Side-chain changes in a minibinder against an IS110 family transposase

The target is an IS110 family transposase from Bacilli.

Target sequence: MRAVFGIDMSKASSEVAILVNGEKVHSYTMSNDALGFARLLGDLRTVHKPEIIFEATGVYSRRLQAFLDEHGYAYTRLNPLEAKKQLDSLRVRKTDQIDAEKLAQSQFVLNRKPTFVQ

Starting binder sequence: NNYDLQEFLKGLAPRMRRKARMNGSKVIAKLAKRAERMVRRMEKDPDSISAKDVQKLYGKFEAQ

A model of the two together, with the target as the first chain:
Amino acid sequence: MRAVFGIDMSKASSEVAILVNGEKVHSYTMSNDALGFARLLGDLRTVHKPEIIFEATGVYSRRLQAFLDEHGYAYTRLNPLEAKKQLDSLRVRKTDQIDAEKLAQSQFVLNRKPTFVQ
Amino acid sequence: NNYDLQEFLKGLAPRMRRKARMNGSKVIAKLAKRAERMVRRMEKDPDSISAKDVQKLYGKFEAQ
Repeated sequence: MRAVFGIDMSKASSEVAILVNGEKVHSYTMSNDALGFARLLGDLRTVHKPEIIFEATGVYSRRLQAFLDEHGYAYTRLNPLEAKKQLDSLRVRKTDQIDAEKLAQSQFVLNRKPTFVQ
Repeated sequence: NNYDLQEFLKGLAPRMRRKARMNGSKVIAKLAKRAERMVRRMEKDPDSISAKDVQKLYGKFEAQ
């Protein structure tokens, strides 16, 4: 079973999309605080070796990165140029925005190895 | 394809059962039973349950 978590951290709110076999099975907004991360942890624990991908968004994504490191999760962090370049090459044309679902969808096509591991 | 979705549900249902017991919630217990029924339906017919069906169930669970 392959589960991919696309996460879009921002100042106002953060978005999570969970895809299994390329199809979305859950999505939500979370607060960028302990309550939001506790919710994310509950979802991460539902699956074995989740693949996690997010875009670097400054201080907001650094909180997520620290949380994932603390709990021993591997992840792929993309800088904004990498994210745009990769999603443009996949012809994602419905919107100009890169969101959590598109990040997760891209992982099923690109099959990136984690860039950060313990 | 649908075996991954079935395996995901098999992981989700026990999590729902544990939360139902921790919270004393009959609502969550009913959702857990529905997840278990969905797994059994997929054992008979893998195409009987869609990702949208799972999304609806999971969304209801997390709203609790």

All structures and binding outcomes here are computational predictions, and none has been measured.

Trial 1 makes the change A51R in the starting design, the first parent, and the result is far inferior by the score. A51, in binder helix 3, rests against target E23, whereas the arginine variant has no reliable placement on the target. A positive charge beside a glutamate may look attractive, but the long side chain probably lacks room.

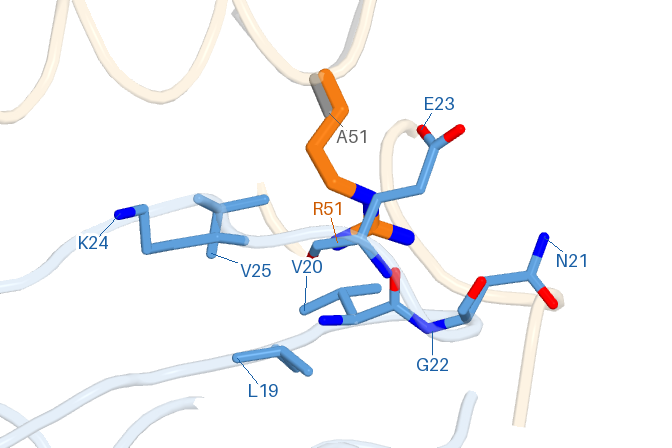
A51R overlaid on the parent's pose near target E23, K24 and V25, with the old side chain gray, the new one orange and target residues blue. The close-ups each come from a single predicted structure, whose polar contacts are dashed; a bond that most other predictions lack is treated as absent in the text.

Trial 2 tries A51P, which is predicted to destabilize the complex. Alanine's contact with target E23 gives way to an uncertain binding arrangement. Proline is compact, but it lacks a backbone amide hydrogen and may distort helix 3.

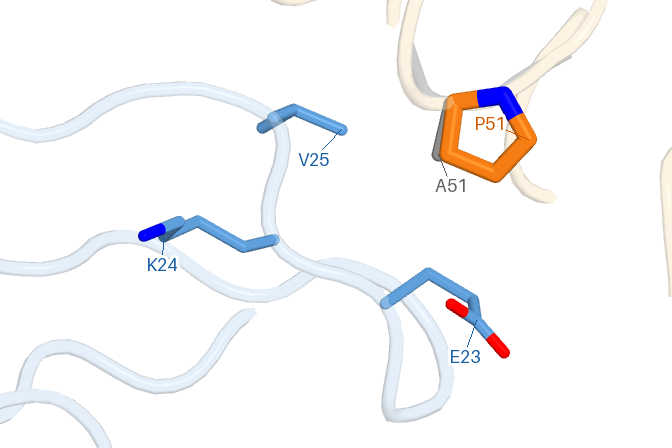
A51P beside target E23, K24 and V25.

In trial 3, R15Q, the modelled interaction gets much weaker. From binder helix 1, R15 forms a salt bridge with target D43, lies against target G42, and hydrogen bonds to that glycine's backbone and to target T46. The variant cannot be placed with confidence. Shorter and uncharged, glutamine loses the means to form the salt bridge and probably the reach for the other contacts.

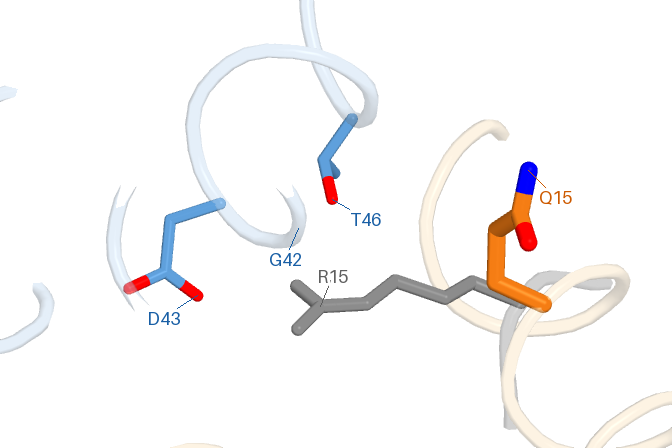
R15Q overlaid on the parent's pose, with target G42, D43 and T46.

Trial 4 introduces L5V and is far inferior to the parent by the score. Binder L5, in helix 1, only grazes target V20 and V25, yet valine leaves no dependable model of the complex. Such light contacts do not explain so large a loss, though valine's poorer fit to a helix may contribute.

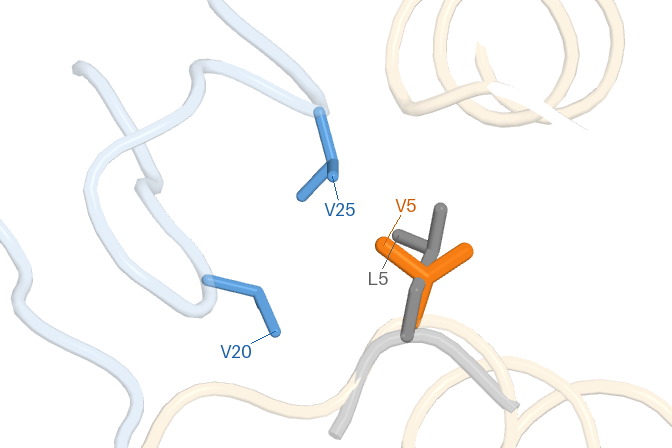
L5V overlaid on the parent's pose, near target V20 and V25.

Y58S, in trial 5, is predicted to destabilize the complex greatly. Y58 of binder helix 3 leans on target H26 and hydrogen bonds to target D43, while with serine the binder's position is unresolved. Serine retains a hydroxyl, but without the ring it presumably cannot span these two partners.

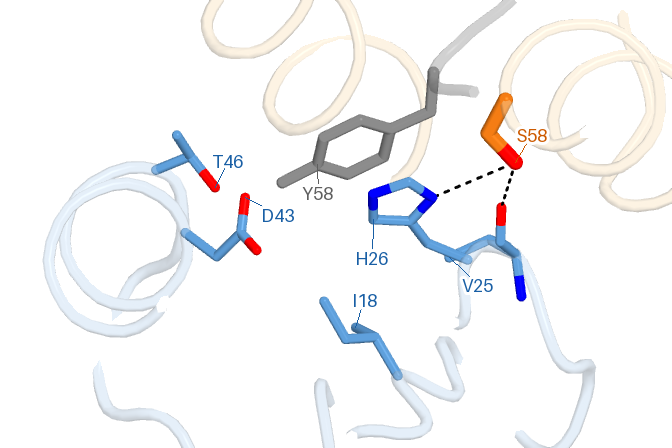
Y58S with target V25, H26 and D43.

Trial 6 combines D4L and A51H, and the modelled interaction becomes much weaker. In the parent, D4 of helix 1 sits against target M1 and N21, and binder A51 meets target E23. The variant yields no trustworthy contacts to compare. Histidine may crowd position 51, but the effects of the two changes cannot be separated.

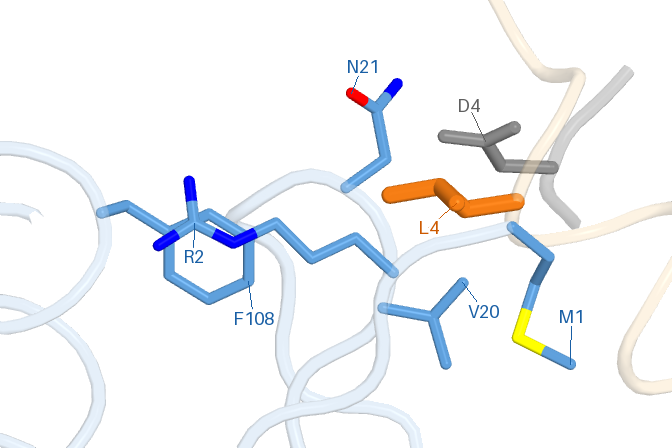
D4L overlaid on the parent's pose, near target M1, V20 and N21.

Trial 7 tests F8W, which scores as far inferior. F8 projects from binder helix 1 onto a hydrophobic patch formed by target V20, V25 and V47. With tryptophan, no convincing bound arrangement emerges. Both residues are aromatic, so the likely difficulty is the size and shape of the double ring.

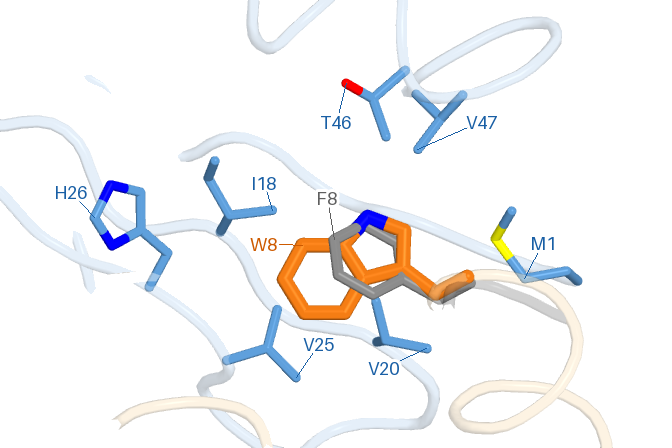
F8W overlaid on the parent's pose, among target V20, V25 and V47.

In trial 8, E62S, the modelled interaction gets much stronger. E62, in binder helix 3, touches and hydrogen bonds to target H26 and forms a salt bridge with target R39, but it also brings its negative charge close to target D43. Serine hydrogen bonds to both H26 and R39 without that charge. Relief of the repulsion plausibly outweighs the lost salt bridge, a reminder to judge a charge by all its neighbours. This variant becomes the parent.

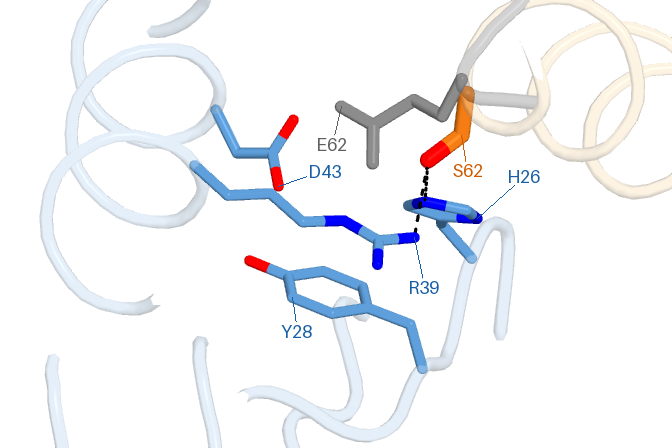
E62S with target H26, R39 and D43.

Trial 9 pairs N23R with S50T and is superior by the score. Binder position 23 lies in helix 1 and position 50 in a loop, and neither holds a persistent contact with the target before or after. The contacts therefore do not explain the gain, and neither change can be credited alone. Both are carried forward.

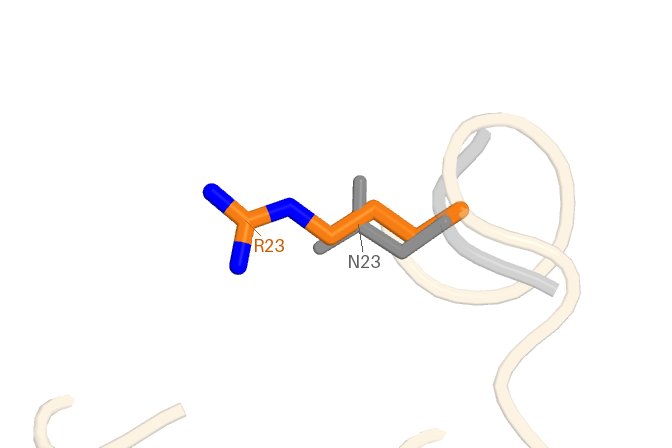
N23R on the binder, with no target residue near enough to be drawn.

Trial 10 makes the change V54Y, which is predicted to destabilize the complex severely. V54 of binder helix 3 makes a hydrophobic contact with V25 on a target strand. The tyrosine variant has no well-defined position, suggesting that a large ring does not fit where helix and strand meet.

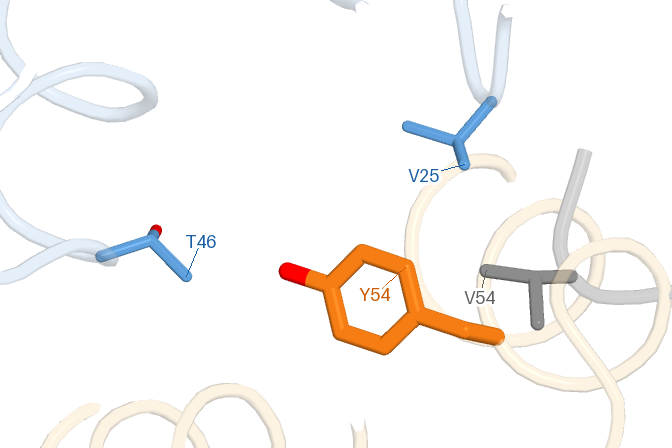
V54Y near target V25 and T46.

With D4R and R15L together, trial 11 is far inferior by the score. Binder D4 had touched target M1 and N21, and R15 had engaged target G42, D43 and T46, but the new complex is too uncertain to read. Leucine's side chain can form neither a salt bridge nor hydrogen bonds, so the result agrees with R15Q, although D4R may share responsibility.

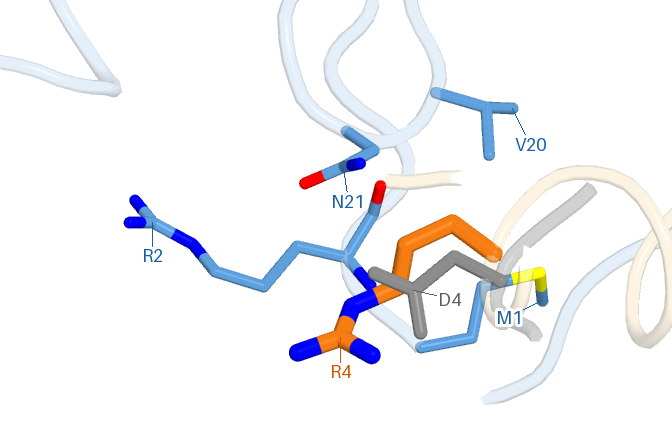
D4R overlaid on the parent's pose, near target M1, R2 and N21.

Trial 12 tries D4A alone, and this is predicted to stabilize the complex. Alanine keeps the contacts with target M1 and N21, while binder E7 loses its hydrogen bond to the backbone of M1. No new bond accounts for the gain. Alanine may help because it favors a helix and spares the cost of partly burying a charge. The parent now includes D4A.

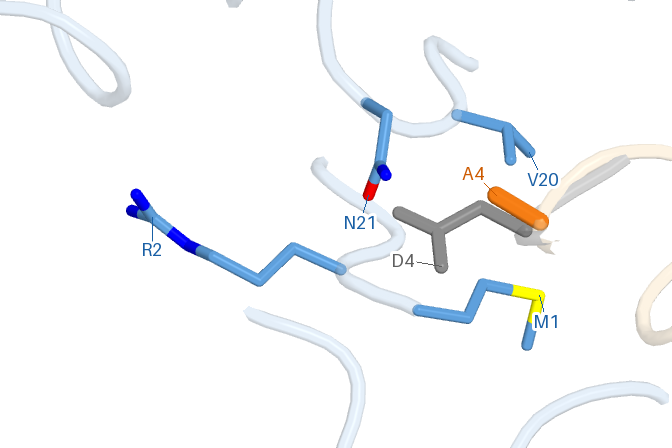
D4A beside target M1, V20 and N21.

Trial 13 brings in A4V and F8Y, and the modelled interaction weakens sharply. In the parent, A4 meets target M1 and N21, and F8 nestles among target M1, V20, V25, T46 and V47. The variant cannot be positioned reliably. A hydroxyl may be unwelcome in that largely nonpolar patch, or valine may suit the helix poorly, and this trial cannot distinguish the two.

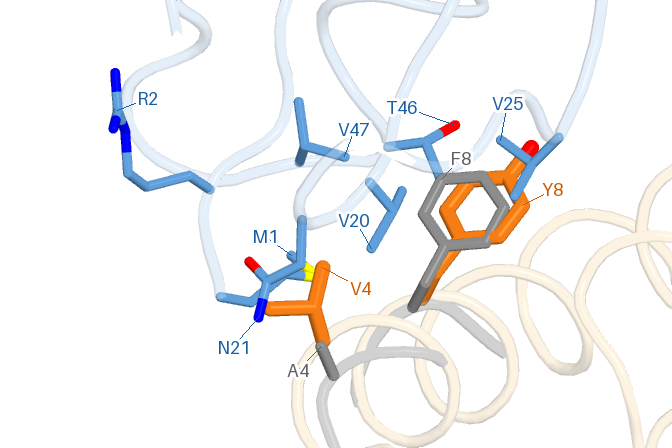
F8Y and A4V overlaid on the parent's pose, with target M1, V20, N21, V25 and V47.

A4D and Q55S make up trial 14, which is inferior by the score. The restored aspartate still touches target M1 and N21, and serine in binder helix 3 touches target V25 as glutamine did. Backbone hydrogen bonding returns between binder N1 and target N21, as does the bond from binder E7 to the backbone of target M1. Undoing D4A probably costs something despite those bonds, while the effect of Q55S alone remains unknown.

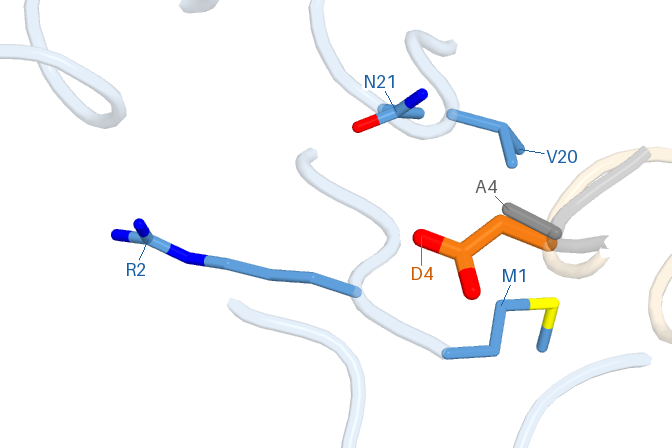
A4D beside target M1, V20 and N21.

Trial 15, A51Q, is predicted to destabilize the complex greatly. Glutamine keeps alanine's contact with target E23, reaches target K24 and hydrogen bonds to its backbone, and binder Y58 gains a contact with target V25. These additions do not explain the loss. Taken with A51R, the result suggests that a longer side chain here carries a cost that extra contacts do not repay.

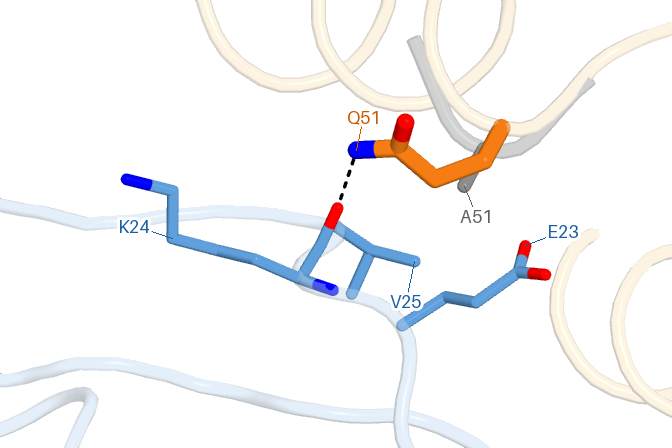
A51Q with target E23, K24 and V25.

In trial 16, S62L, the modelled interaction gets far weaker. Binder S62 hydrogen bonds to target H26 and R39, whereas leucine leaves the binding geometry in doubt. A bulky hydrophobic group is probably a poor match for this polar, charged corner of the target.

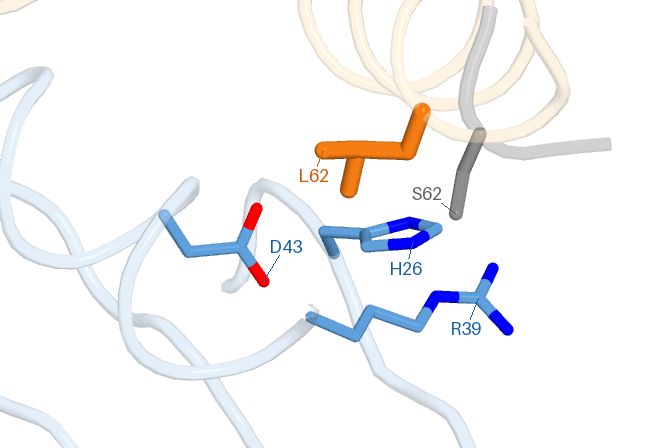
S62L with target H26, R39 and D43.

Trial 17 tests L5M, which is about level with the parent by the score. Leucine contacts target V20, methionine contacts both V20 and V25, and binder Y58 also comes to touch target V25. Set beside L5V, this suggests that the position accepts a longer, helix-friendly hydrophobic residue of either shape. The parent keeps leucine.

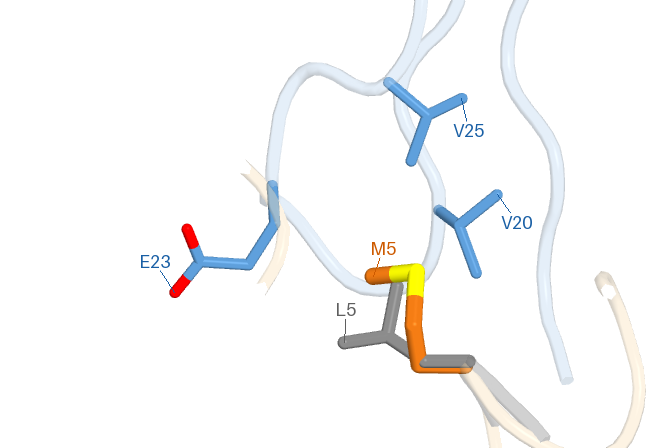
L5M near target V20, E23 and V25.

Trial 18 introduces Y58N, and the variant is far inferior by the score. Asparagine still touches target H26 but trades the hydrogen bond to target D43 for one to the backbone of target V25. Binder L12 also loses its contact with target T46. As with serine, a small polar side chain seems unable to replace tyrosine's bulk and reach.

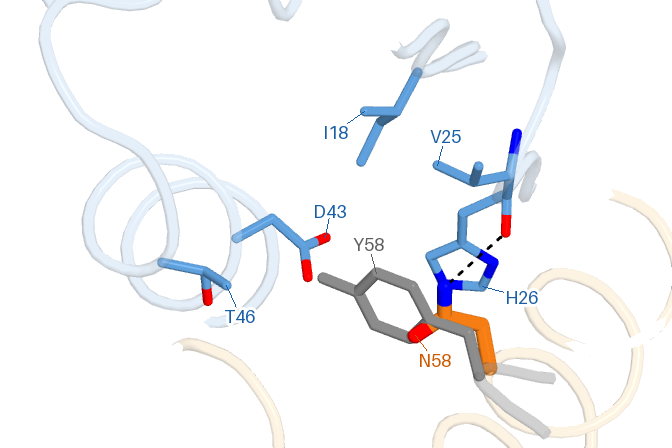
Y58N with target V25, H26, D43 and T46.

The best design overall is the variant from trial 12, which carries D4A, N23R, S50T and E62S. It is far superior to the starting design by the score, and its interface is predicted with confidence.

Final binder sequence: NNYALQEFLKGLAPRMRRKARMRGSKVIAKLAKRAERMVRRMEKDPDSITAKDVQKLYGKFSAQ

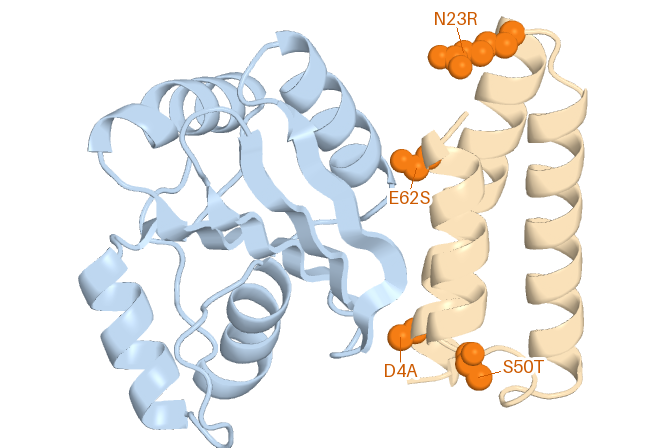
The whole final complex, with the target pale blue, the binder pale orange and the side chains that differ from the start as orange spheres.

The predictions favor a binder whose helices 1 and 3 cover the target's hydrophobic patch with closely fitted side chains. Binder F8 lies among target V20, V25 and V47, supported by valine at binder position 54 and leucine or methionine at position 5, while binder L12 covers target T46. Alanine is the preferred residue among those tried at binder positions 4 and 51. R23 and T50 on the binder are favored as a pair, for reasons the contacts do not reveal.

Around target D43, the predictions favor arginine at binder position 15 for its salt bridge, tyrosine at 58 for its ring and hydrogen bond, and a small, neutral, polar serine at 62 to engage target H26 and R39. They disfavor a negative charge or leucine at binder position 62, shorter side chains at 15 and 58, tryptophan at 8, tyrosine at 54, valine at 5, and proline or a long side chain at 51. Against this target, suitable size and charge appear to count for more than added contacts.